A helical minibinder against a Moorella ThiS family protein

The target is a ThiS family protein from Moorella, one of a group of small sulfur carriers with a ubiquitin-like fold. The site centers on strands carrying Y8, A54, V55, S56 and F81. Around them lie Q12 and M18, a loop bearing R61, and the tail from I83 to G87.

Target sequence: MKVHVNFYGFLQAAAGTMKVILDLEAPANLVALWQQLAVRYPQLDGKDPAAILAVSLNGRRLGPEQWDDIYLRDGDQVDIFSIMSGG

Starting binder sequence: SLAARLEALREKRFRILQFYHKSLDAARLSPTPEEAIRAMRELARGDPVLQEVLRRIIERARETGDLEGAIKEVGGRALREAQAEVARAQ

The 90-residue binder begins with its first helix laid across this site, from E7 and E11 beside the target's R61 to D25 and L29 beside the target's M18. All structures here are predicted, and the binding outcomes come from computed assessments of their interfaces, not from measurement. Each step is compared with the baseline, the best design up to that point.

The first step combines L to Q at position 29, in helix 1, with Q to R at position 83, in helix 4. L29 rests against the target's M18, while Q83 only grazes the target's I83. The pair comes out behind in the prediction and is dropped. R83 hydrogen bonds to the target backbone at I83 and S85, and the binder's Y20 and H21 also gain contacts with the tail, but Q29 almost lets go of M18. Losing that hydrophobic contact may outweigh the gains, though the two replacements cannot be separated.

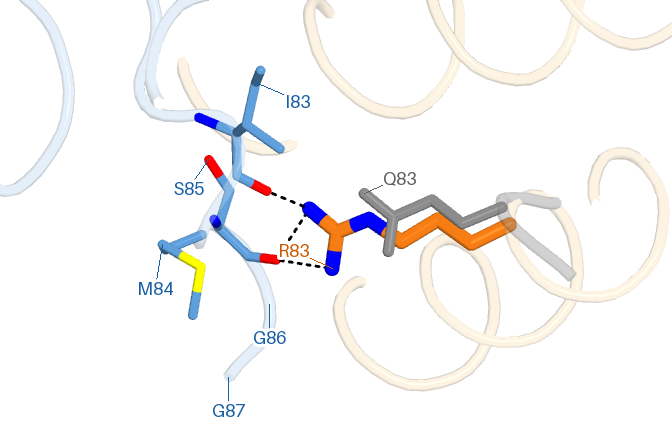
Q to R at position 83 beside target residues I83 to G87, with the old side chain gray, the new one orange and the target's residues blue. Throughout, dashed lines are the polar contacts of just the one model drawn; the text follows the consensus of the predictions, so the two can differ.

Next come F to E at position 14 and H to L at position 21, both in helix 1. F14 lies against the target's A54, V55, S56, R61 and F81. H21 touches the target's Y8 and F81 and hydrogen bonds to the backbone of S82. Predicted affinity is far lower, and the variant has no reliable placement on the target. A carboxylate is a poor substitute for a ring on a largely nonpolar patch, and leucine cannot make histidine's hydrogen bond, so either could be responsible.

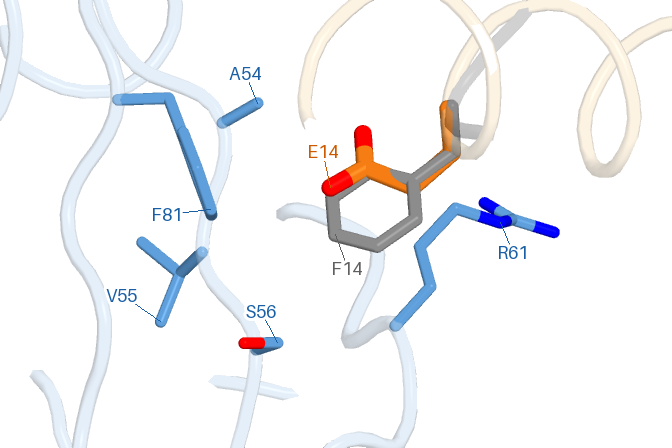
F to E at position 14, laid onto the earlier pose, with target A54, V55, S56, R61 and F81.

Between those positions sits L17, in contact with the target's F81, and the following step tries L to R at position 17 alone. This is expected to hurt badly. Again the binder finds no dependable binding mode. The likely reason is that a long, charged side chain is forced into a hydrophobic part of the interface, where it would shed water with little in return.

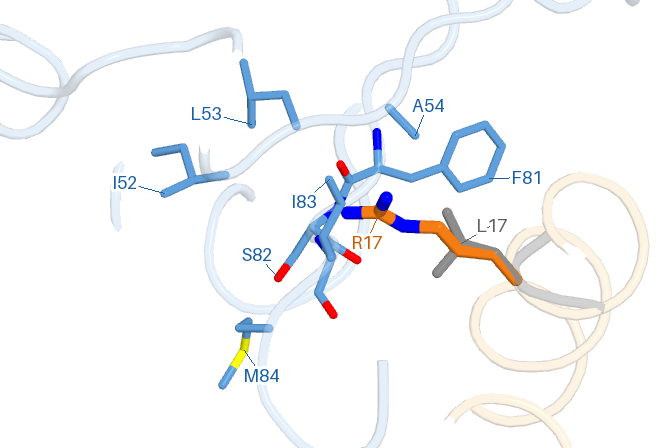
L to R at position 17, laid onto the earlier pose, with target I52 to A54 and F81 to M84.

R to K at position 10 alters a helix 1 residue that just brushes the target's R61. The modelled interface improves, and K10 enters the baseline. Lysine is no more engaged with R61 than arginine was. The new contacts appear elsewhere: the binder's Y20 and L79 settle against the target's S85, and its Q83 hydrogen bonds to the backbone of the target's I83. A small adjustment of the pose may be involved, but the local contacts do not explain the gain.

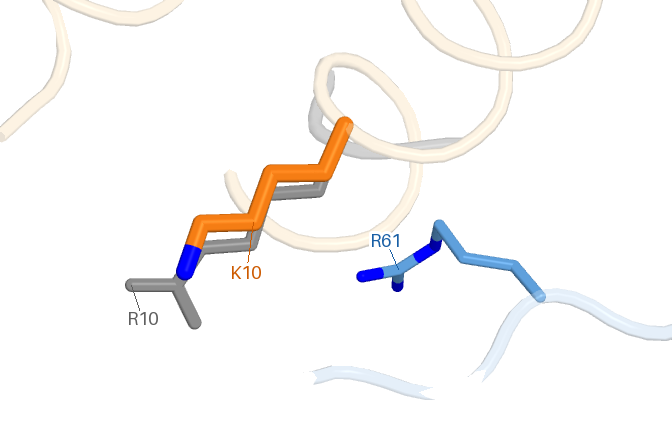
R to K at position 10, with the target's R61.

L to P at position 2 concerns the very beginning of helix 1, where the leucine has no lasting contact with the target. The prediction is essentially unchanged, and the baseline keeps L2. Proline makes no contact either, and it is probably tolerated because the first turn of a helix does not need the backbone NH that proline lacks.

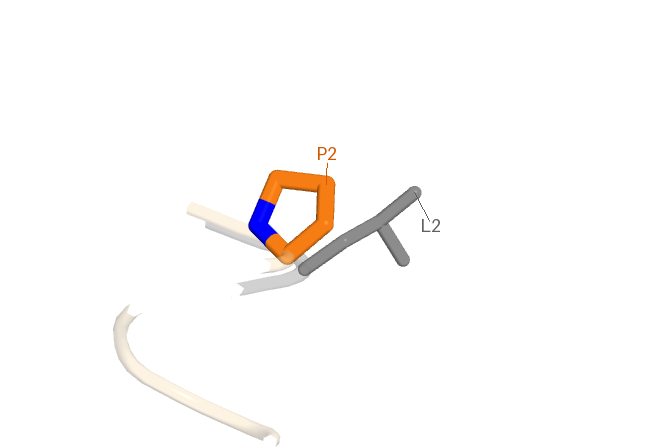
L to P at position 2, with no target residue near enough to draw.

Farther along that helix comes D to K at position 25. The aspartate fits against the target's Y8 and M18 and hydrogen bonds to its Q12. The replacement is computed to be strongly unfavorable, leaving no trustworthy model of the complex. Lysine is longer, reverses the charge and cannot accept a hydrogen bond, so it presumably fails to fit a spot that suits a short carboxylate.

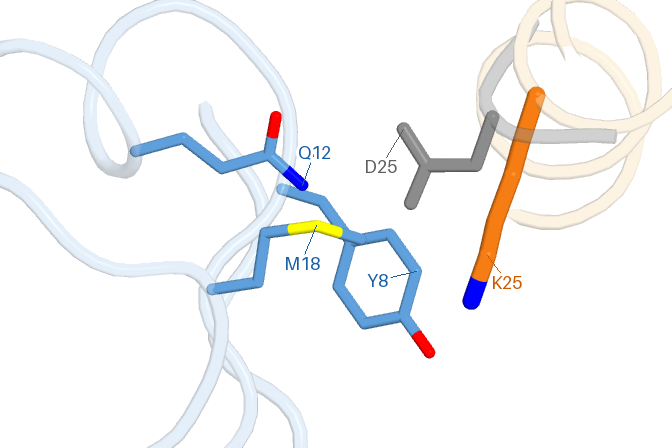
D to K at position 25, with target Y8, Q12 and M18.

R to E at position 13 reverses the charge of a helix 1 residue that makes no consistent contact with the target. Predicted affinity is higher, and E13 is carried forward alongside K10. The glutamate does not engage the target either, so contacts offer no explanation. One possibility is that less positive charge on this stretch of helix eases its approach to the target's R60 and R61.

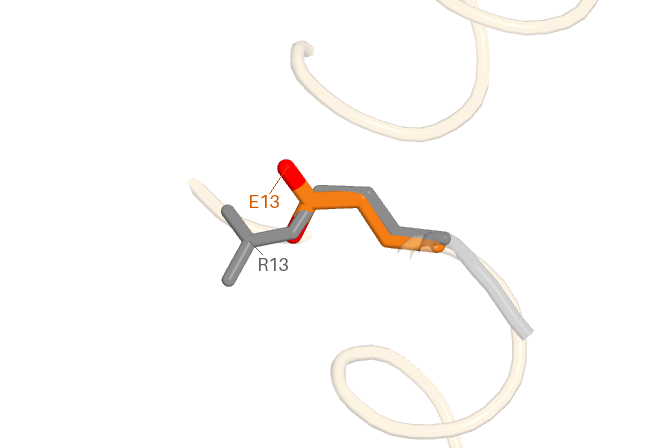
R to E at position 13, with no target residue near enough to draw.

The next step pairs Q to E at position 18 with E to R at position 59. Q18, in helix 1, leans on the target's F81, while E59, in helix 3, is clear of the interface. The variant comes out ahead in the prediction, and both replacements join the baseline. E18 keeps the contact with F81 but sits close to the target's D79, a like-charge pairing that would ordinarily be a cost. R59 stays off the target, and the binder's R15 gains a hydrogen bond to the backbone of the target's G59. That bond may contribute, though this step alone cannot say which replacement brings it about.

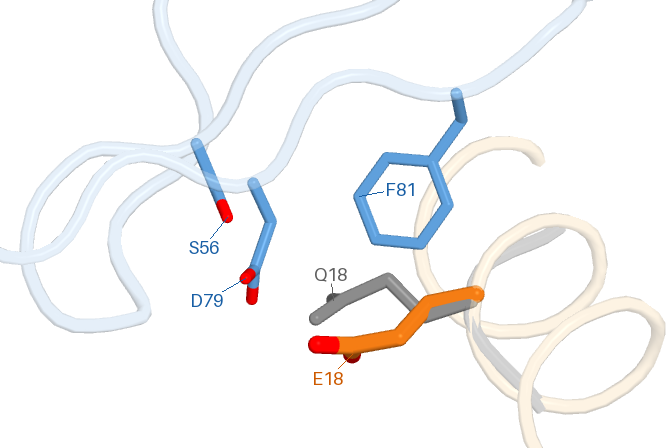
Q to E at position 18, with target S56, D79 and F81.

Y to P at position 20 falls in the middle of helix 1, where the tyrosine now lies against the target's S85 and hydrogen bonds to its backbone. The modelled interface deteriorates sharply. P20 has no hold on the target, and the damage spreads: the binder's R15 and Q83 lose their backbone hydrogen bonds, and its L29 leaves the target's M18. Beyond removing the ring, proline probably distorts the helix that carries most of the interface.

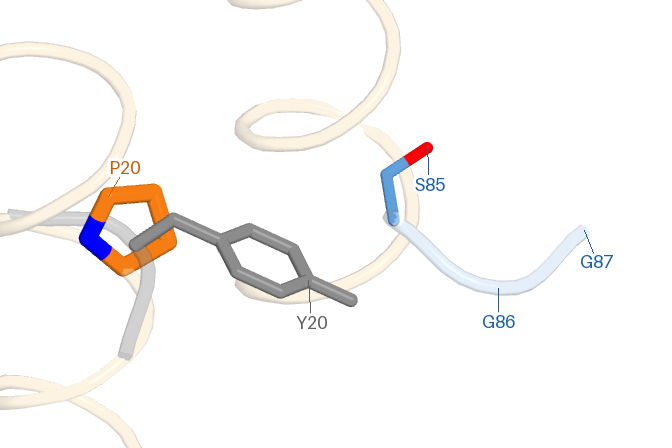
Y to P at position 20, with target S85, G86 and G87.

R to E at position 59 then restores the original residue in helix 3, where the arginine has no stable target contact. Predicted affinity stays about level, so R59 remains in the baseline. The glutamate is equally uninvolved. Since this position seems indifferent to the swap, the earlier paired gain most likely belongs to E18, despite its nearness to the target's D79.

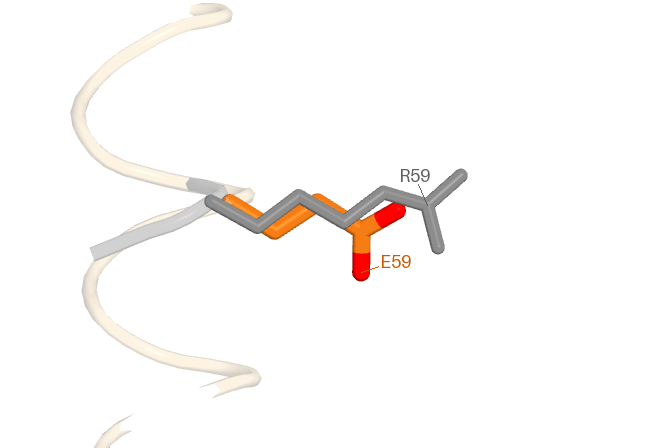
R to E at position 59, with no target residue near enough to draw.

P to D at position 31, in a loop, is tried together with L to A at position 54, in helix 3. Neither original residue is in regular contact with the target. The pair is computed to be roughly neutral and is not kept. Both new residues also stay off the interface, and any effect on the binder's own fold does not show in the outcome.

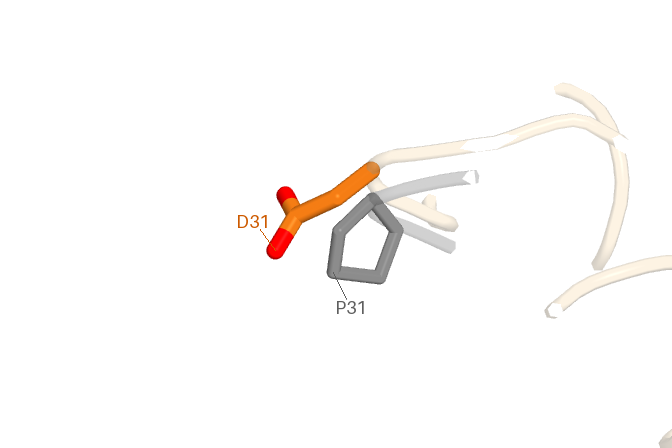
P to D at position 31, with no target residue near enough to draw.

Back in helix 1, E to R at position 11 changes a residue that forms a salt bridge with the target's R61. This variant comes out far behind in the prediction. R11 makes no persistent contact, the binder's F14 slips off the target's V55, and its R15 loses the bond to G59. Turning an attraction into a repulsion plausibly loosens this whole end of the helix.

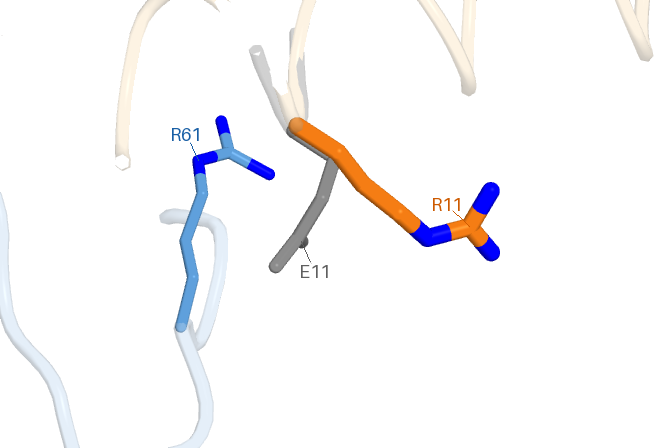
E to R at position 11, with the target's R61.

Another step joins D to E at position 25 with R to H at position 28. D25 has its contacts with the target's Y8, Q12 and M18, while R28 only skims the target's G87. Together they are expected to hurt, and they are set aside. E25 retains only M18, H28 is out of contact, the binder's L29 loses M18, and its E7 ends up near the target's like-charged E65. Read alongside the lysine result, this suggests that length matters at position 25 even when charge is preserved, although H28 may share the blame.

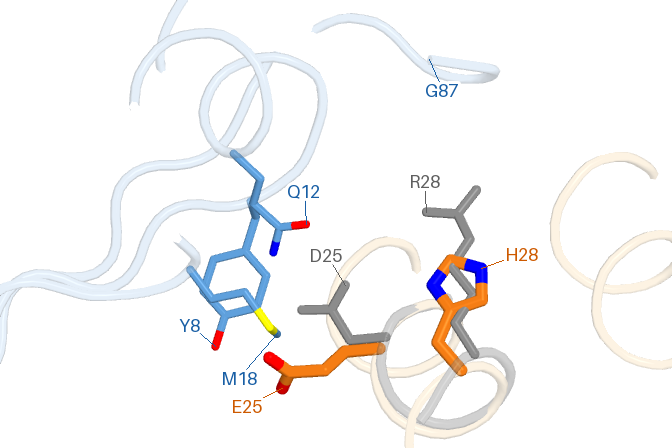
D to E at position 25 and R to H at position 28, with target Y8, Q12, M18 and G87.

E to N at position 11 and Y to A at position 20 involve the salt bridge to the target's R61 and the tyrosine's hold on the target's S85. Predicted affinity is much lower. N11 still hydrogen bonds to R61, but without a charge, and A20 no longer reaches the tail. The backbone hydrogen bonds made by the binder's R15 and Q83 also go. Alanine suits a helix, so the tyrosine side chain itself may matter, but the weakened pairing with R61 could equally account for the drop.

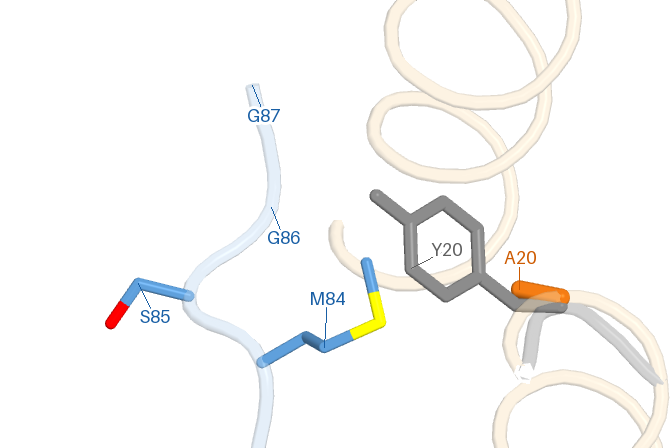
Y to A at position 20, with target M84, S85, G86 and G87.

In helix 4, L to R at position 79 replaces a leucine that sits against the target's S85. The prediction hardly moves, and L79 stays. R79 hydrogen bonds to the backbone of the target's I83, while the binder's Q83 gives up its own bond there and its Y20 fits less closely against S85. This looks like an even trade along the tail.

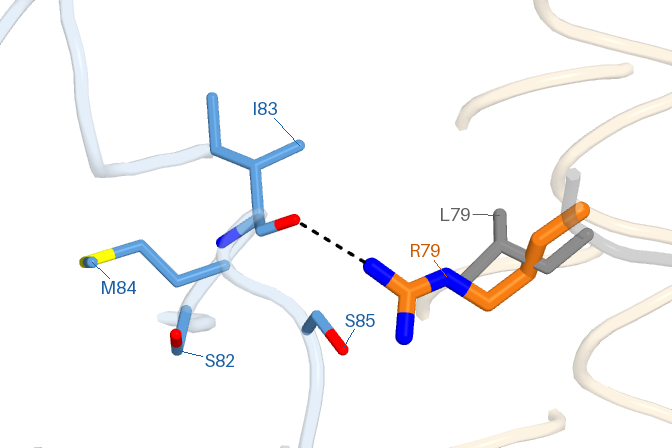
L to R at position 79, with target S82, I83, M84 and S85.

E to Y at position 7 is combined with F to L at position 14. E7 forms a salt bridge with the target's R61, and F14 covers the patch around the target's A54, V55, S56 and F81. The combination is computed to be highly unfavorable, and the binder's position on the target becomes uncertain. Leucine stays hydrophobic but may not fill the space of the ring, while tyrosine gives up the charge pairing. Their separate costs are unknown.

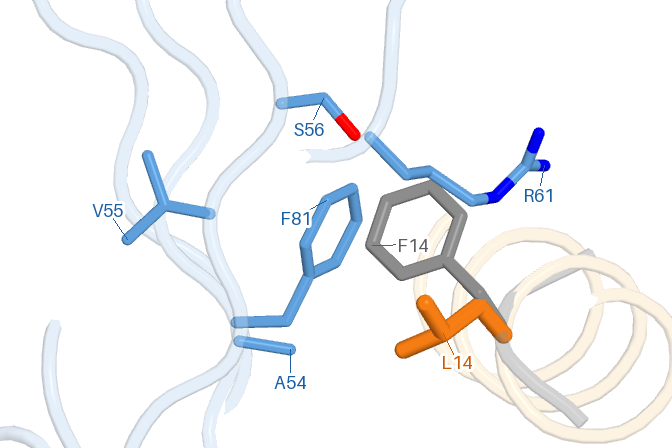
F to L at position 14, with target A54, V55, S56, R61 and F81.

The best design overall carries R to K at position 10, R to E at position 13, Q to E at position 18 and E to R at position 59. It comes out far ahead of the start in the prediction, with a confidently modelled interface. In that model the binder's K22 also forms a salt bridge with the target's D79, perhaps offsetting the charge of E18, and its K72 and R80 reach the target's G87 and S85.

Final binder sequence: SLAARLEALKEKEFRILEFYHKSLDAARLSPTPEEAIRAMRELARGDPVLQEVLRRIIRRARETGDLEGAIKEVGGRALREAQAEVARAQ

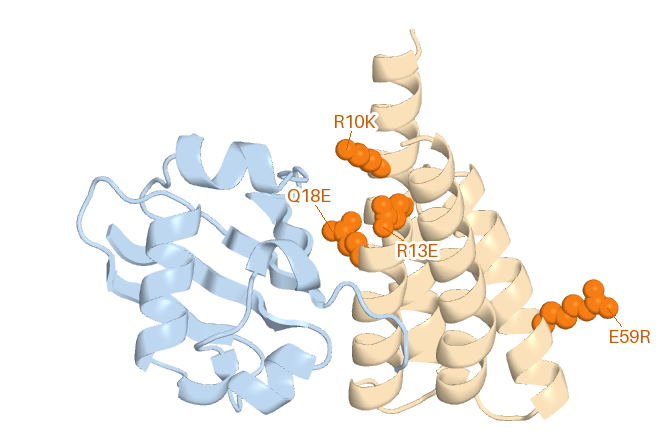
The final complex, with the target pale blue, the binder pale orange and the side chains that differ from the start as orange spheres.

For this target, the predictions favor an unbroken helix with a nonpolar center: a leucine at binder position 17 against the target's F81 and, judging from paired replacements, an aromatic ring at 14 and a histidine at 21. They favor acidic residues at 11 and probably 7 facing the target's R61, and a short aspartate at 25 by the target's Y8, Q12 and M18. A leucine at 29 and a tyrosine at 20 appear useful for holding the target's M18 and S85. The computed gains come from the margins, with lysine at 10 and glutamate at 13 and probably 18, while extra hydrogen bonds to the tail do not guarantee improvement. The predictions argue against positive charge at 11, 17 or 25, proline in the middle of the binding helix, and probably any lengthening of the side chain at 25.